Mutating a minibinder against dethiobiotin synthetase BioD

The target was BioD from Rhodopseudomonas palustris, the ATP-dependent dethiobiotin synthetase of biotin biosynthesis. The site was a surface of loops and short stretches of helix and strand, with prolines and other nonpolar residues lying among several arginines. All structures and binding effects here were predicted from modelled interfaces, and none was measured.

Target sequence: MTPRIVVTGTDTDIGKTVFSAGLAGFLQASYWKPVQAGLDGGTDSSRVAALSGLPPQRILPERFRLNTPASPHLAAQIDGVRIELDALDVPQIAGSLVIEGAGGLMVPLNSDTLYIDVFARWNLPVVLCARTALGTINHALLSVEALRRRGIPICGIAFIGDDHRDSEDIICAIGQVRRLGRLPRLDPLDRHTLQAAFKTSFNREDFTS

Starting binder, 63 residues: VPDLWLDFFSAREKEKLREALGPDFTADDVYAAIYGYPPPPEDVTDVEYEYTPEGEELLRRLR

The starting binder, the first baseline, made contact mostly through loops. Its Leu4, Trp5 and Phe8 lay along the target's Gln57 to Arg63 stretch and nearby Trp32, Pro91 and Ile93. The binder loop from Pro39 to Tyr51 crossed the site, and binder Glu56 paired with target Arg65.

The first design combined V44W, T45Q and R63L, which would probably leave binding untouched. Binder Val44 had only grazed target Pro56, and tryptophan found no lasting partner. Gln45 gave up the threonine's hydrogen bond to target Arg191, while Leu63 only brushed target Phe64, where the binder's arginine had rested. These contacts seemed to matter little, and the mutations were not kept.

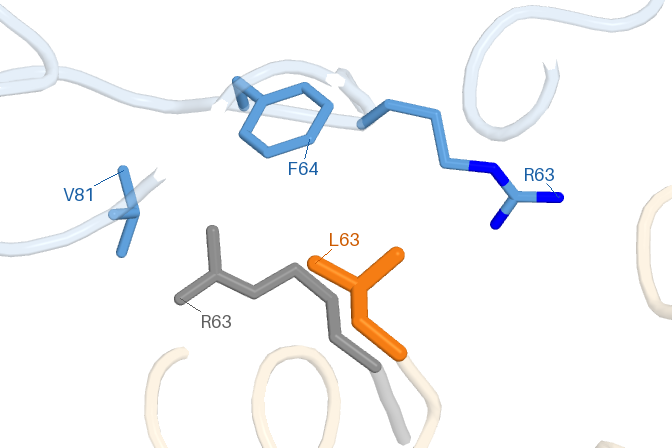
Binder R63L beside target Arg63, Phe64 and Val81, with the old side chain gray, the new one orange and target residues blue. Here and below, any dashes link polar atoms that lie close in one sampled model; the text goes by what most predictions agree on, which may be fewer bonds.

In the F8D, V47D and R63S variant, predicted recognition of the target was far poorer. Binder Phe8 had nestled against target Trp32, Leu60, Pro61, Arg63 and Pro91, whereas the other replaced residues made peripheral contacts. The variant could not be placed reliably. Putting a carboxylate where a ring had covered a mostly nonpolar patch was the likeliest cause, although it was not tested alone.

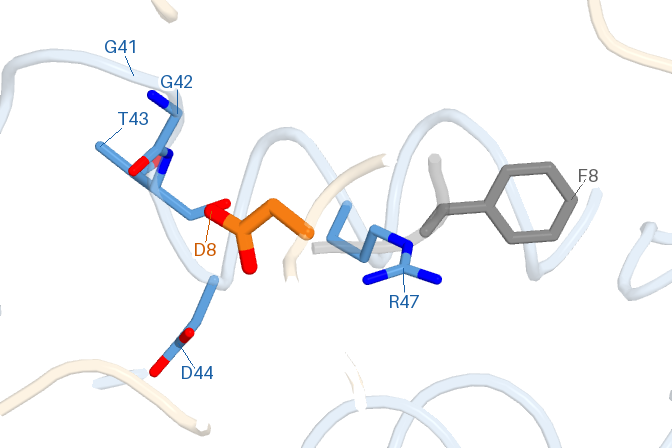
Binder F8D, with the old binder overlaid on the new pose, and target Thr43, Asp44 and Arg47.

K16R, P41D and E42D were expected to weaken binding slightly. Binder positions 16 and 41 had no stable target contact before or after. Glu42 had lain against target Pro55, which the shorter aspartate scarcely reached. Binder Phe8 also lost touch with target Arg63, and new hydrogen bonds from binder Thr45 and Tyr49 apparently did not compensate.

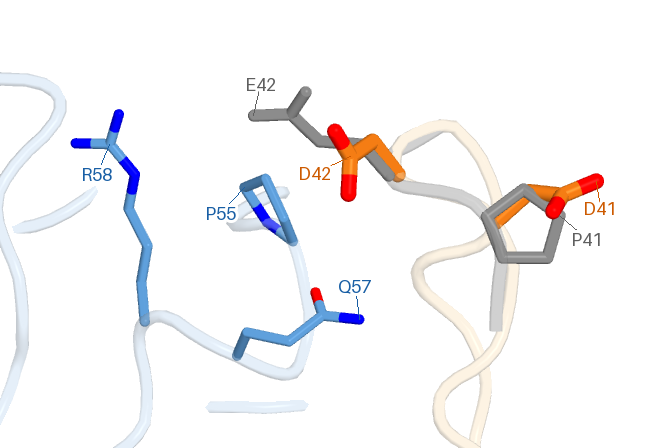
Binder E42D and P41D with target Pro55, Gln57 and Arg58.

L4A with R63V was computed against the baseline, and the outcome was essentially flat for binding. Alanine lost the contacts of binder Leu4 with target Arg58 and Ile93, while valine settled against target Arg63 and Phe64. Binder Asp46 gained a salt bridge to target Arg191. Gains may have offset losses, and the baseline stayed.

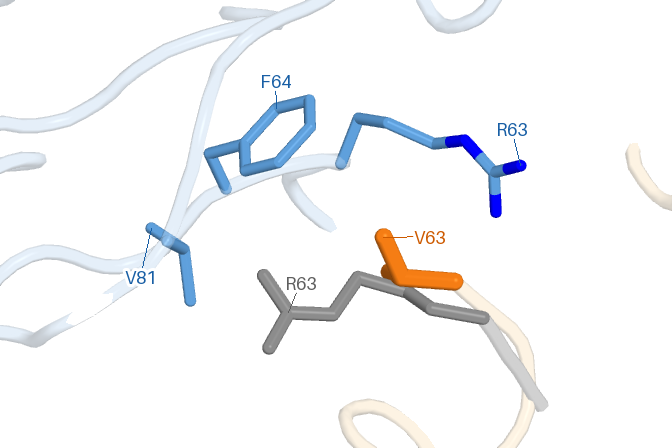
Binder R63V with target Arg63, Phe64 and Val81.

For the D3N and E57R variant, predicted binding improved. Neither position touched the target steadily before or after, and the contact gained lay elsewhere, between binder Tyr31 and target Gln57. The mutations made the binder less negative, but the contacts offered no direct explanation. Both were carried into the new baseline.

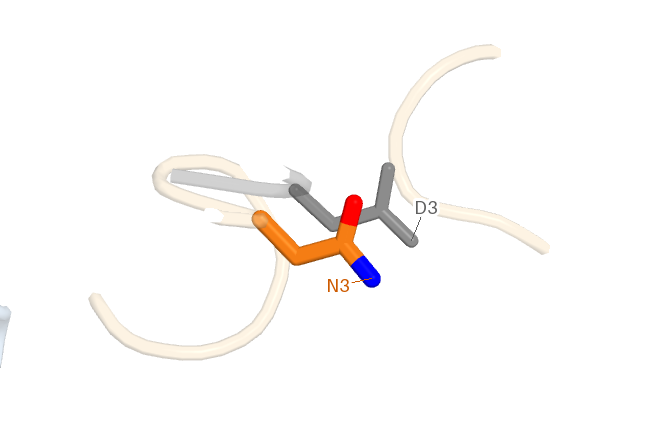
Binder D3N, with no target residue close enough to be drawn.

Given F8Q, Y49W and E56R, the design was expected to fall far short of the baseline in binding. Binder Phe8 had covered the nonpolar patch, Tyr49 had fitted against target Ser45, Ser46, Ala49 and Ile59, and Glu56 had formed the salt bridge to target Arg65. No dependable pose remained. A polar amide, a bulkier ring and an arginine facing another arginine could each have contributed.

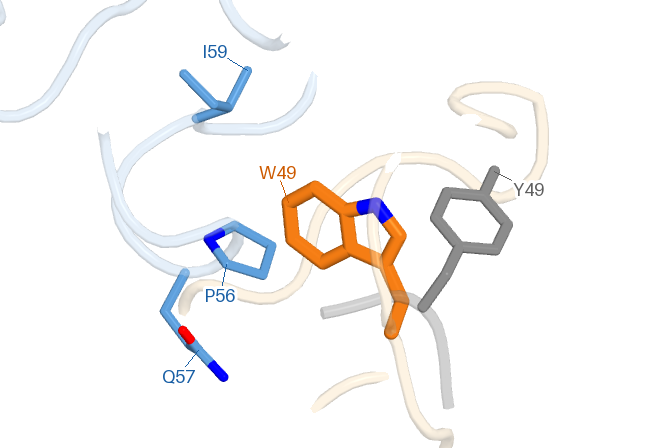
Binder Y49W, with the old binder overlaid on the new pose, and target Pro56, Gln57 and Ile59.

If W5I, Y49I and Y51Q were made, the prediction indicated, binding would be severely compromised. Binder Trp5 had hydrogen-bonded to the backbone of target Gln57, and binder Tyr51 to target Glu62, with both rings resting on target Pro61. With these and the Tyr49 ring gone, the binder's position became uncertain. The smaller replacements presumably could not offer the same mix of broad surface and well-placed hydrogen bonds.

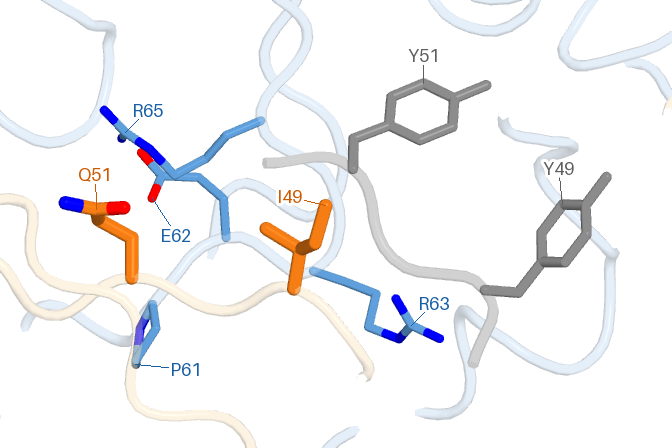
Binder Y51Q and Y49I, with the old binder overlaid on the new pose, and target Pro61, Glu62, Arg63 and Arg65.

In the L4Y, W5V and Y31F variant, modelled recognition was much poorer. Binder Tyr4 kept the leucine's partners and added target Ala94, while the ring at binder position 31 shifted from target Gln57 to Pro56. Val5 still touched target Pro61 but lost both the packing and the hydrogen bond at Gln57. Valine has no counterpart to the indole NH, which made W5V the leading suspect.

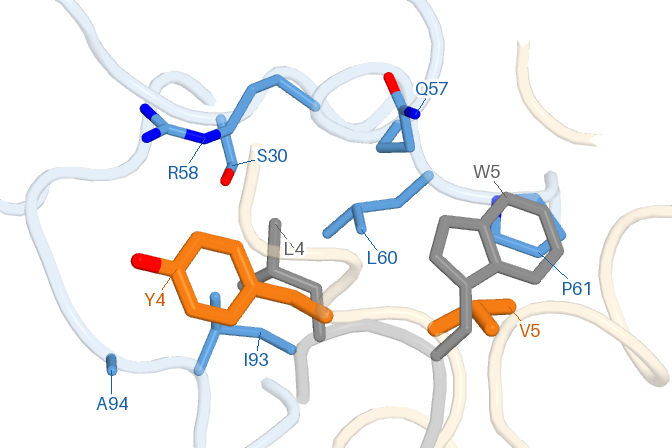
Binder L4Y and W5V with target Gln57, Arg58, Pro61, Ile93 and Ala94.

T45D, Y49W and R63S were expected to weaken binding greatly. Binder Asp45 exchanged hydrogen bonds to target Arg191 for a salt bridge, and Ser63 let go of target Phe64. Binder Trp49 lost target Ser45 and reached Pro56, suggesting that the larger ring sat differently. The salt bridge from binder Glu13 to target Arg63 also disappeared. No single change clearly accounted for so large a loss.

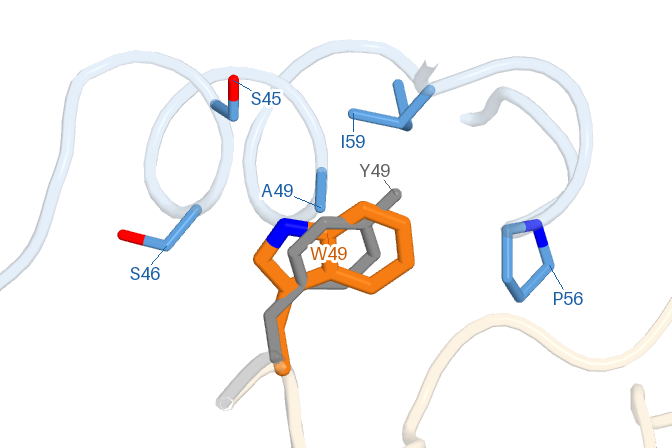
Binder Y49W with target Ser45, Ser46, Ala49, Pro56 and Ile59.

Computed against the baseline, W5M, E42M and V44M came out negative for binding. Binder Met42 preserved the contact with target Pro55, and Met44 had no steady partner. Met5, like valine before it, held target Pro61 but lost Gln57 and the backbone hydrogen bond. Hydrophobicity alone appeared insufficient at binder position 5.

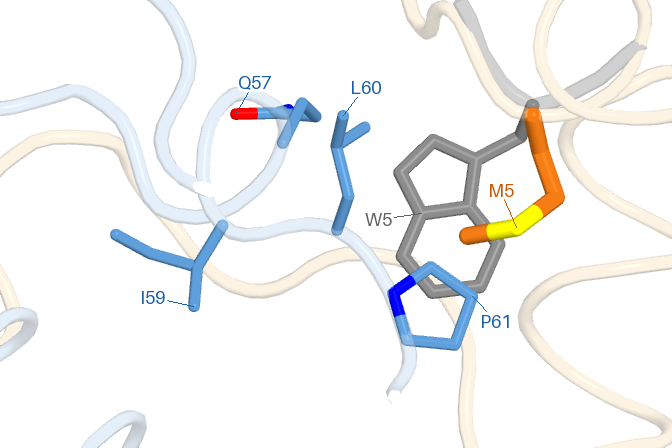
Binder W5M with target Gln57, Ile59, Leu60 and Pro61.

For the Y35M, E42A and V47A variant, computed binding improved. Binder position 35 stayed off the interface, and the alanines loosened contacts with target Pro55 and Pro56. Elsewhere, binder Trp5 gained a hydrogen bond to the backbone of target Ile59, and binder Val1 and Asn3 reached target Pro55 and Gln57, although binder Leu4 and Asp7 lost some packing. Smaller side chains may have let the binder's N-terminus settle differently. This design became the baseline.

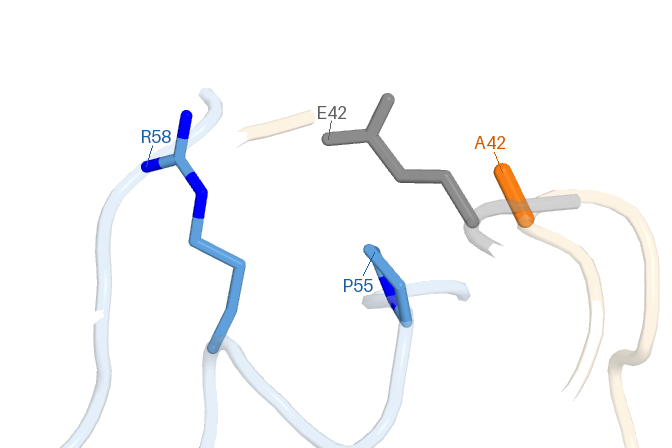
Binder E42A with target Pro55 and Arg58.

Given I34F, Y37R and V44D, the design was expected to surpass the baseline in binding. Binder positions 34 and 37 had no stable target contact in either form, and Asp44 merely skimmed target Pro56, so the benefit was probably indirect. Binder Trp5 now leaned on target Leu60, the backbone of binder Phe8 hydrogen-bonded to target Arg63, and binder Asp46 paired with target Arg191. All three mutations were carried forward.

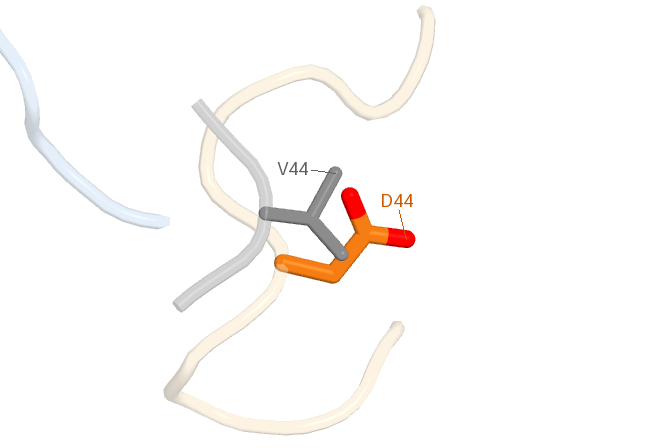
Binder V44D, with no target residue near enough to be shown.

With F8D, T45I and Y49W, predicted binding would be badly compromised. Besides Phe8 on its patch, the baseline had binder Thr45 hydrogen-bonded to target Arg191 and binder Tyr49 hydrogen-bonded to the backbone of target Ile59 and Leu60. The variant had no trustworthy pose. Losing both hydroxyls may have compounded the cost of a charge at position 8.

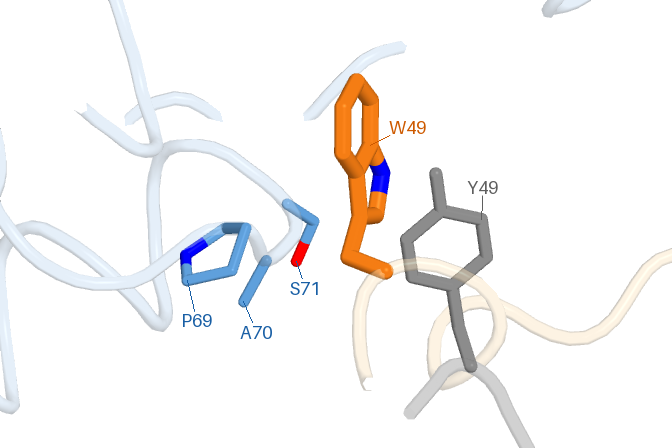
Binder Y49W, with the old binder overlaid on the new pose, and target Pro69, Ala70 and Ser71.

In the F8E, P40D and E56R variant, computed recognition was far poorer, with no well-defined complex. Charged side chains replaced binder Phe8 on the nonpolar patch and binder Pro40 against target Pro56, while E56R reversed the charge facing target Arg65. Each looked chemically mismatched, but their shares could not be separated.

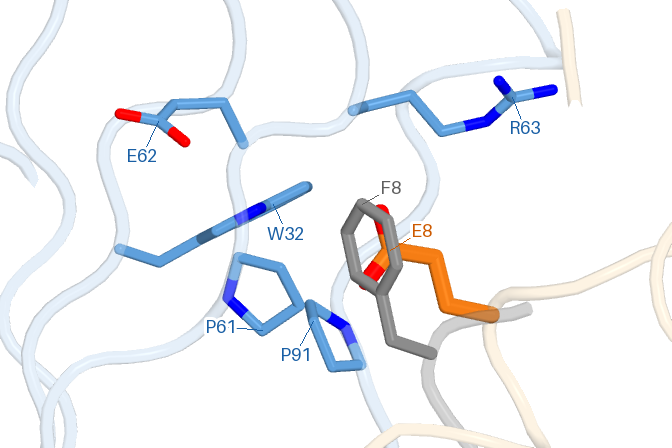
Binder F8E, with the old binder overlaid on the new pose, and target Trp32, Pro61, Glu62, Arg63 and Pro91.

V1W, F8T and T45Y were expected to weaken binding. Binder Trp1 spread onto target Gln28 and Leu54, and Tyr45 lay against target Arg191 without the threonine's hydrogen bonds. Binder Thr8 retained target Leu60, Pro61 and Pro91 but no longer reached Trp32. Its methyl group may have suited the patch better than the more polar replacements had, while still underfilling it.

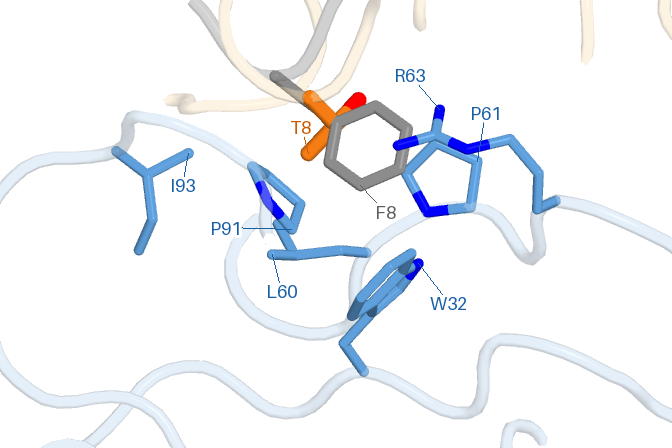
Binder F8T with target Trp32, Leu60, Pro61, Arg63 and Pro91.

N3D, A42E and R57E were computed against the baseline, and the result was about flat for binding. All three restored starting residues. Binder Asp3 lost target Gln57, Glu42 regained target Pro55, and Glu57 remained without a partner. The earlier substitutions at these positions therefore seemed dispensable as a group in this background. The baseline was retained.

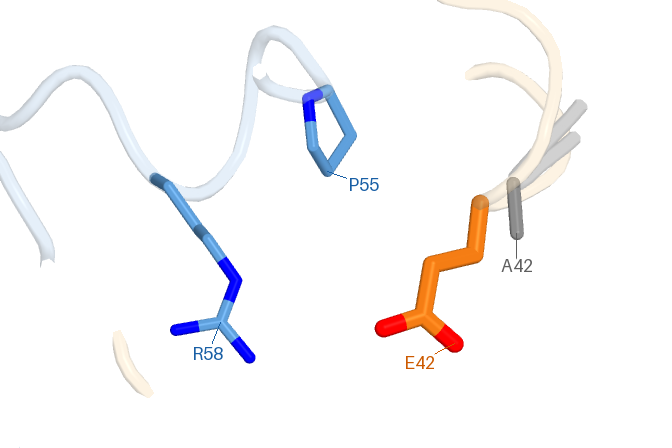
Binder A42E with target Pro55 and Arg58.

For the P40D and T45A variant, predicted binding deteriorated. Binder Asp40 abandoned the proline's contact with target Pro56. Ala45 kept the backbone hydrogen bond to target Arg191 but lacked the one from the side chain. Binder Tyr49 and Tyr51 also lost hydrogen bonds to the target backbone, suggesting that removing a rigid proline, a hydroxyl or both had disturbed the wider loop.

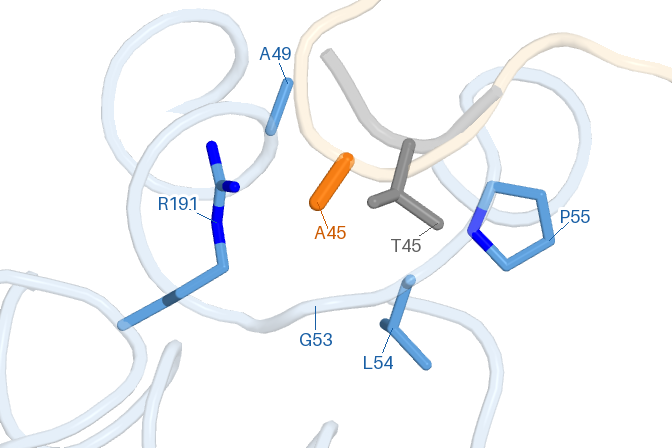
Binder T45A with target Gly53, Leu54, Pro55 and Arg191.

Given L4W and P40D, the design was expected to bind far less well than the baseline. Binder Leu4 had rested on target Ile93 and binder Pro40 on target Pro56, and the variant found no reliable placement. Since P40D had allowed a pose alongside T45A, the bulk of tryptophan may have added a further problem.

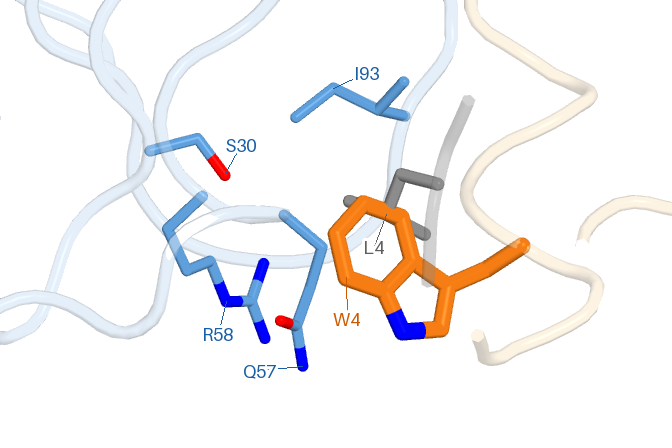
Binder L4W, with the old binder overlaid on the new pose, and target Ser30, Gln57, Arg58 and Ile93.

If W5L, E56V and L59N were made, modelled binding would be heavily compromised. Binder Trp5 had hydrogen-bonded to the backbone of target Gln57 and Ile59, while binder Glu56 and Leu59 had both lain against target Arg65. The new arrangement was too uncertain to interpret. Leucine's lack of a side-chain donor and valine's inability to form the salt bridge were plausible causes.

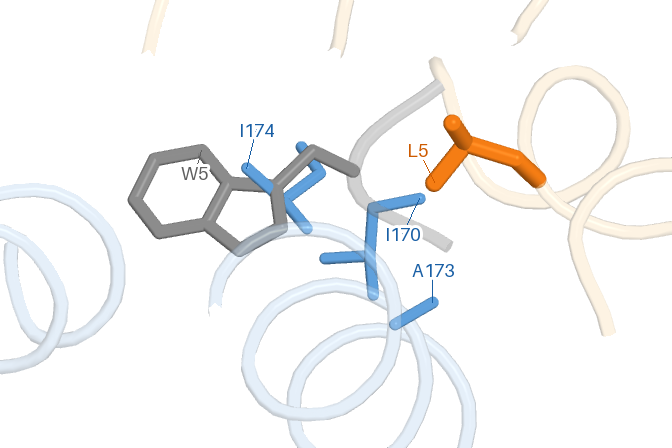
Binder W5L, with the old binder overlaid on the new pose, and target Ile170, Ala173 and Ile174.

The best design overall carried D3N, I34F, Y35M, Y37R, E42A, V44D, V47A and E57R. It was predicted to bind far better than the start, and its interface was modelled with confidence.

Final sequence: VPNLWLDFFSAREKEKLREALGPDFTADDVYAAFMGRPPPPADDTDAEYEYTPEGERLLRRLR

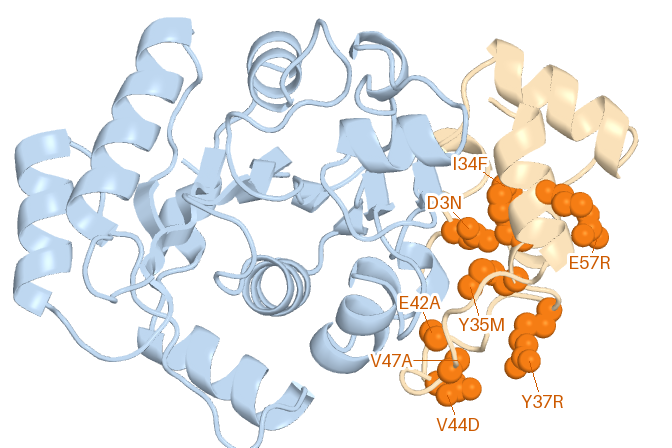
The final complex, with the target pale blue, the binder pale orange and side chains that differ from the start as orange spheres.

The predictions favored a binder that laid aromatic side chains along the target's Pro56 to Arg65 stretch. They preferred tryptophan at binder position 5, combining packing with hydrogen bonds to the target backbone, and phenylalanine at 8, covering target Trp32, Leu60, Pro61 and Pro91. Tyrosines at binder positions 49 and 51 supplied both rings and hydrogen bonds. Around this core, the favored design set binder Pro40 against target Pro56, binder Thr45 and Asp46 against target Arg191, and binder Glu13 and Glu56 against target Arg63 and Arg65, respectively.

The predictions disfavored designs with polar or charged residues at binder position 8, nonaromatic ones at 5, tryptophan or isoleucine at 49, aspartate at 40, or no acid at 56. Because mutations always came in groups, these individual preferences remained inferences. Binder positions 44 and 63 appeared more tolerant. The predicted gains came from mutations at the rim or away from the interface, which left the aromatic core in place while contacts formed elsewhere.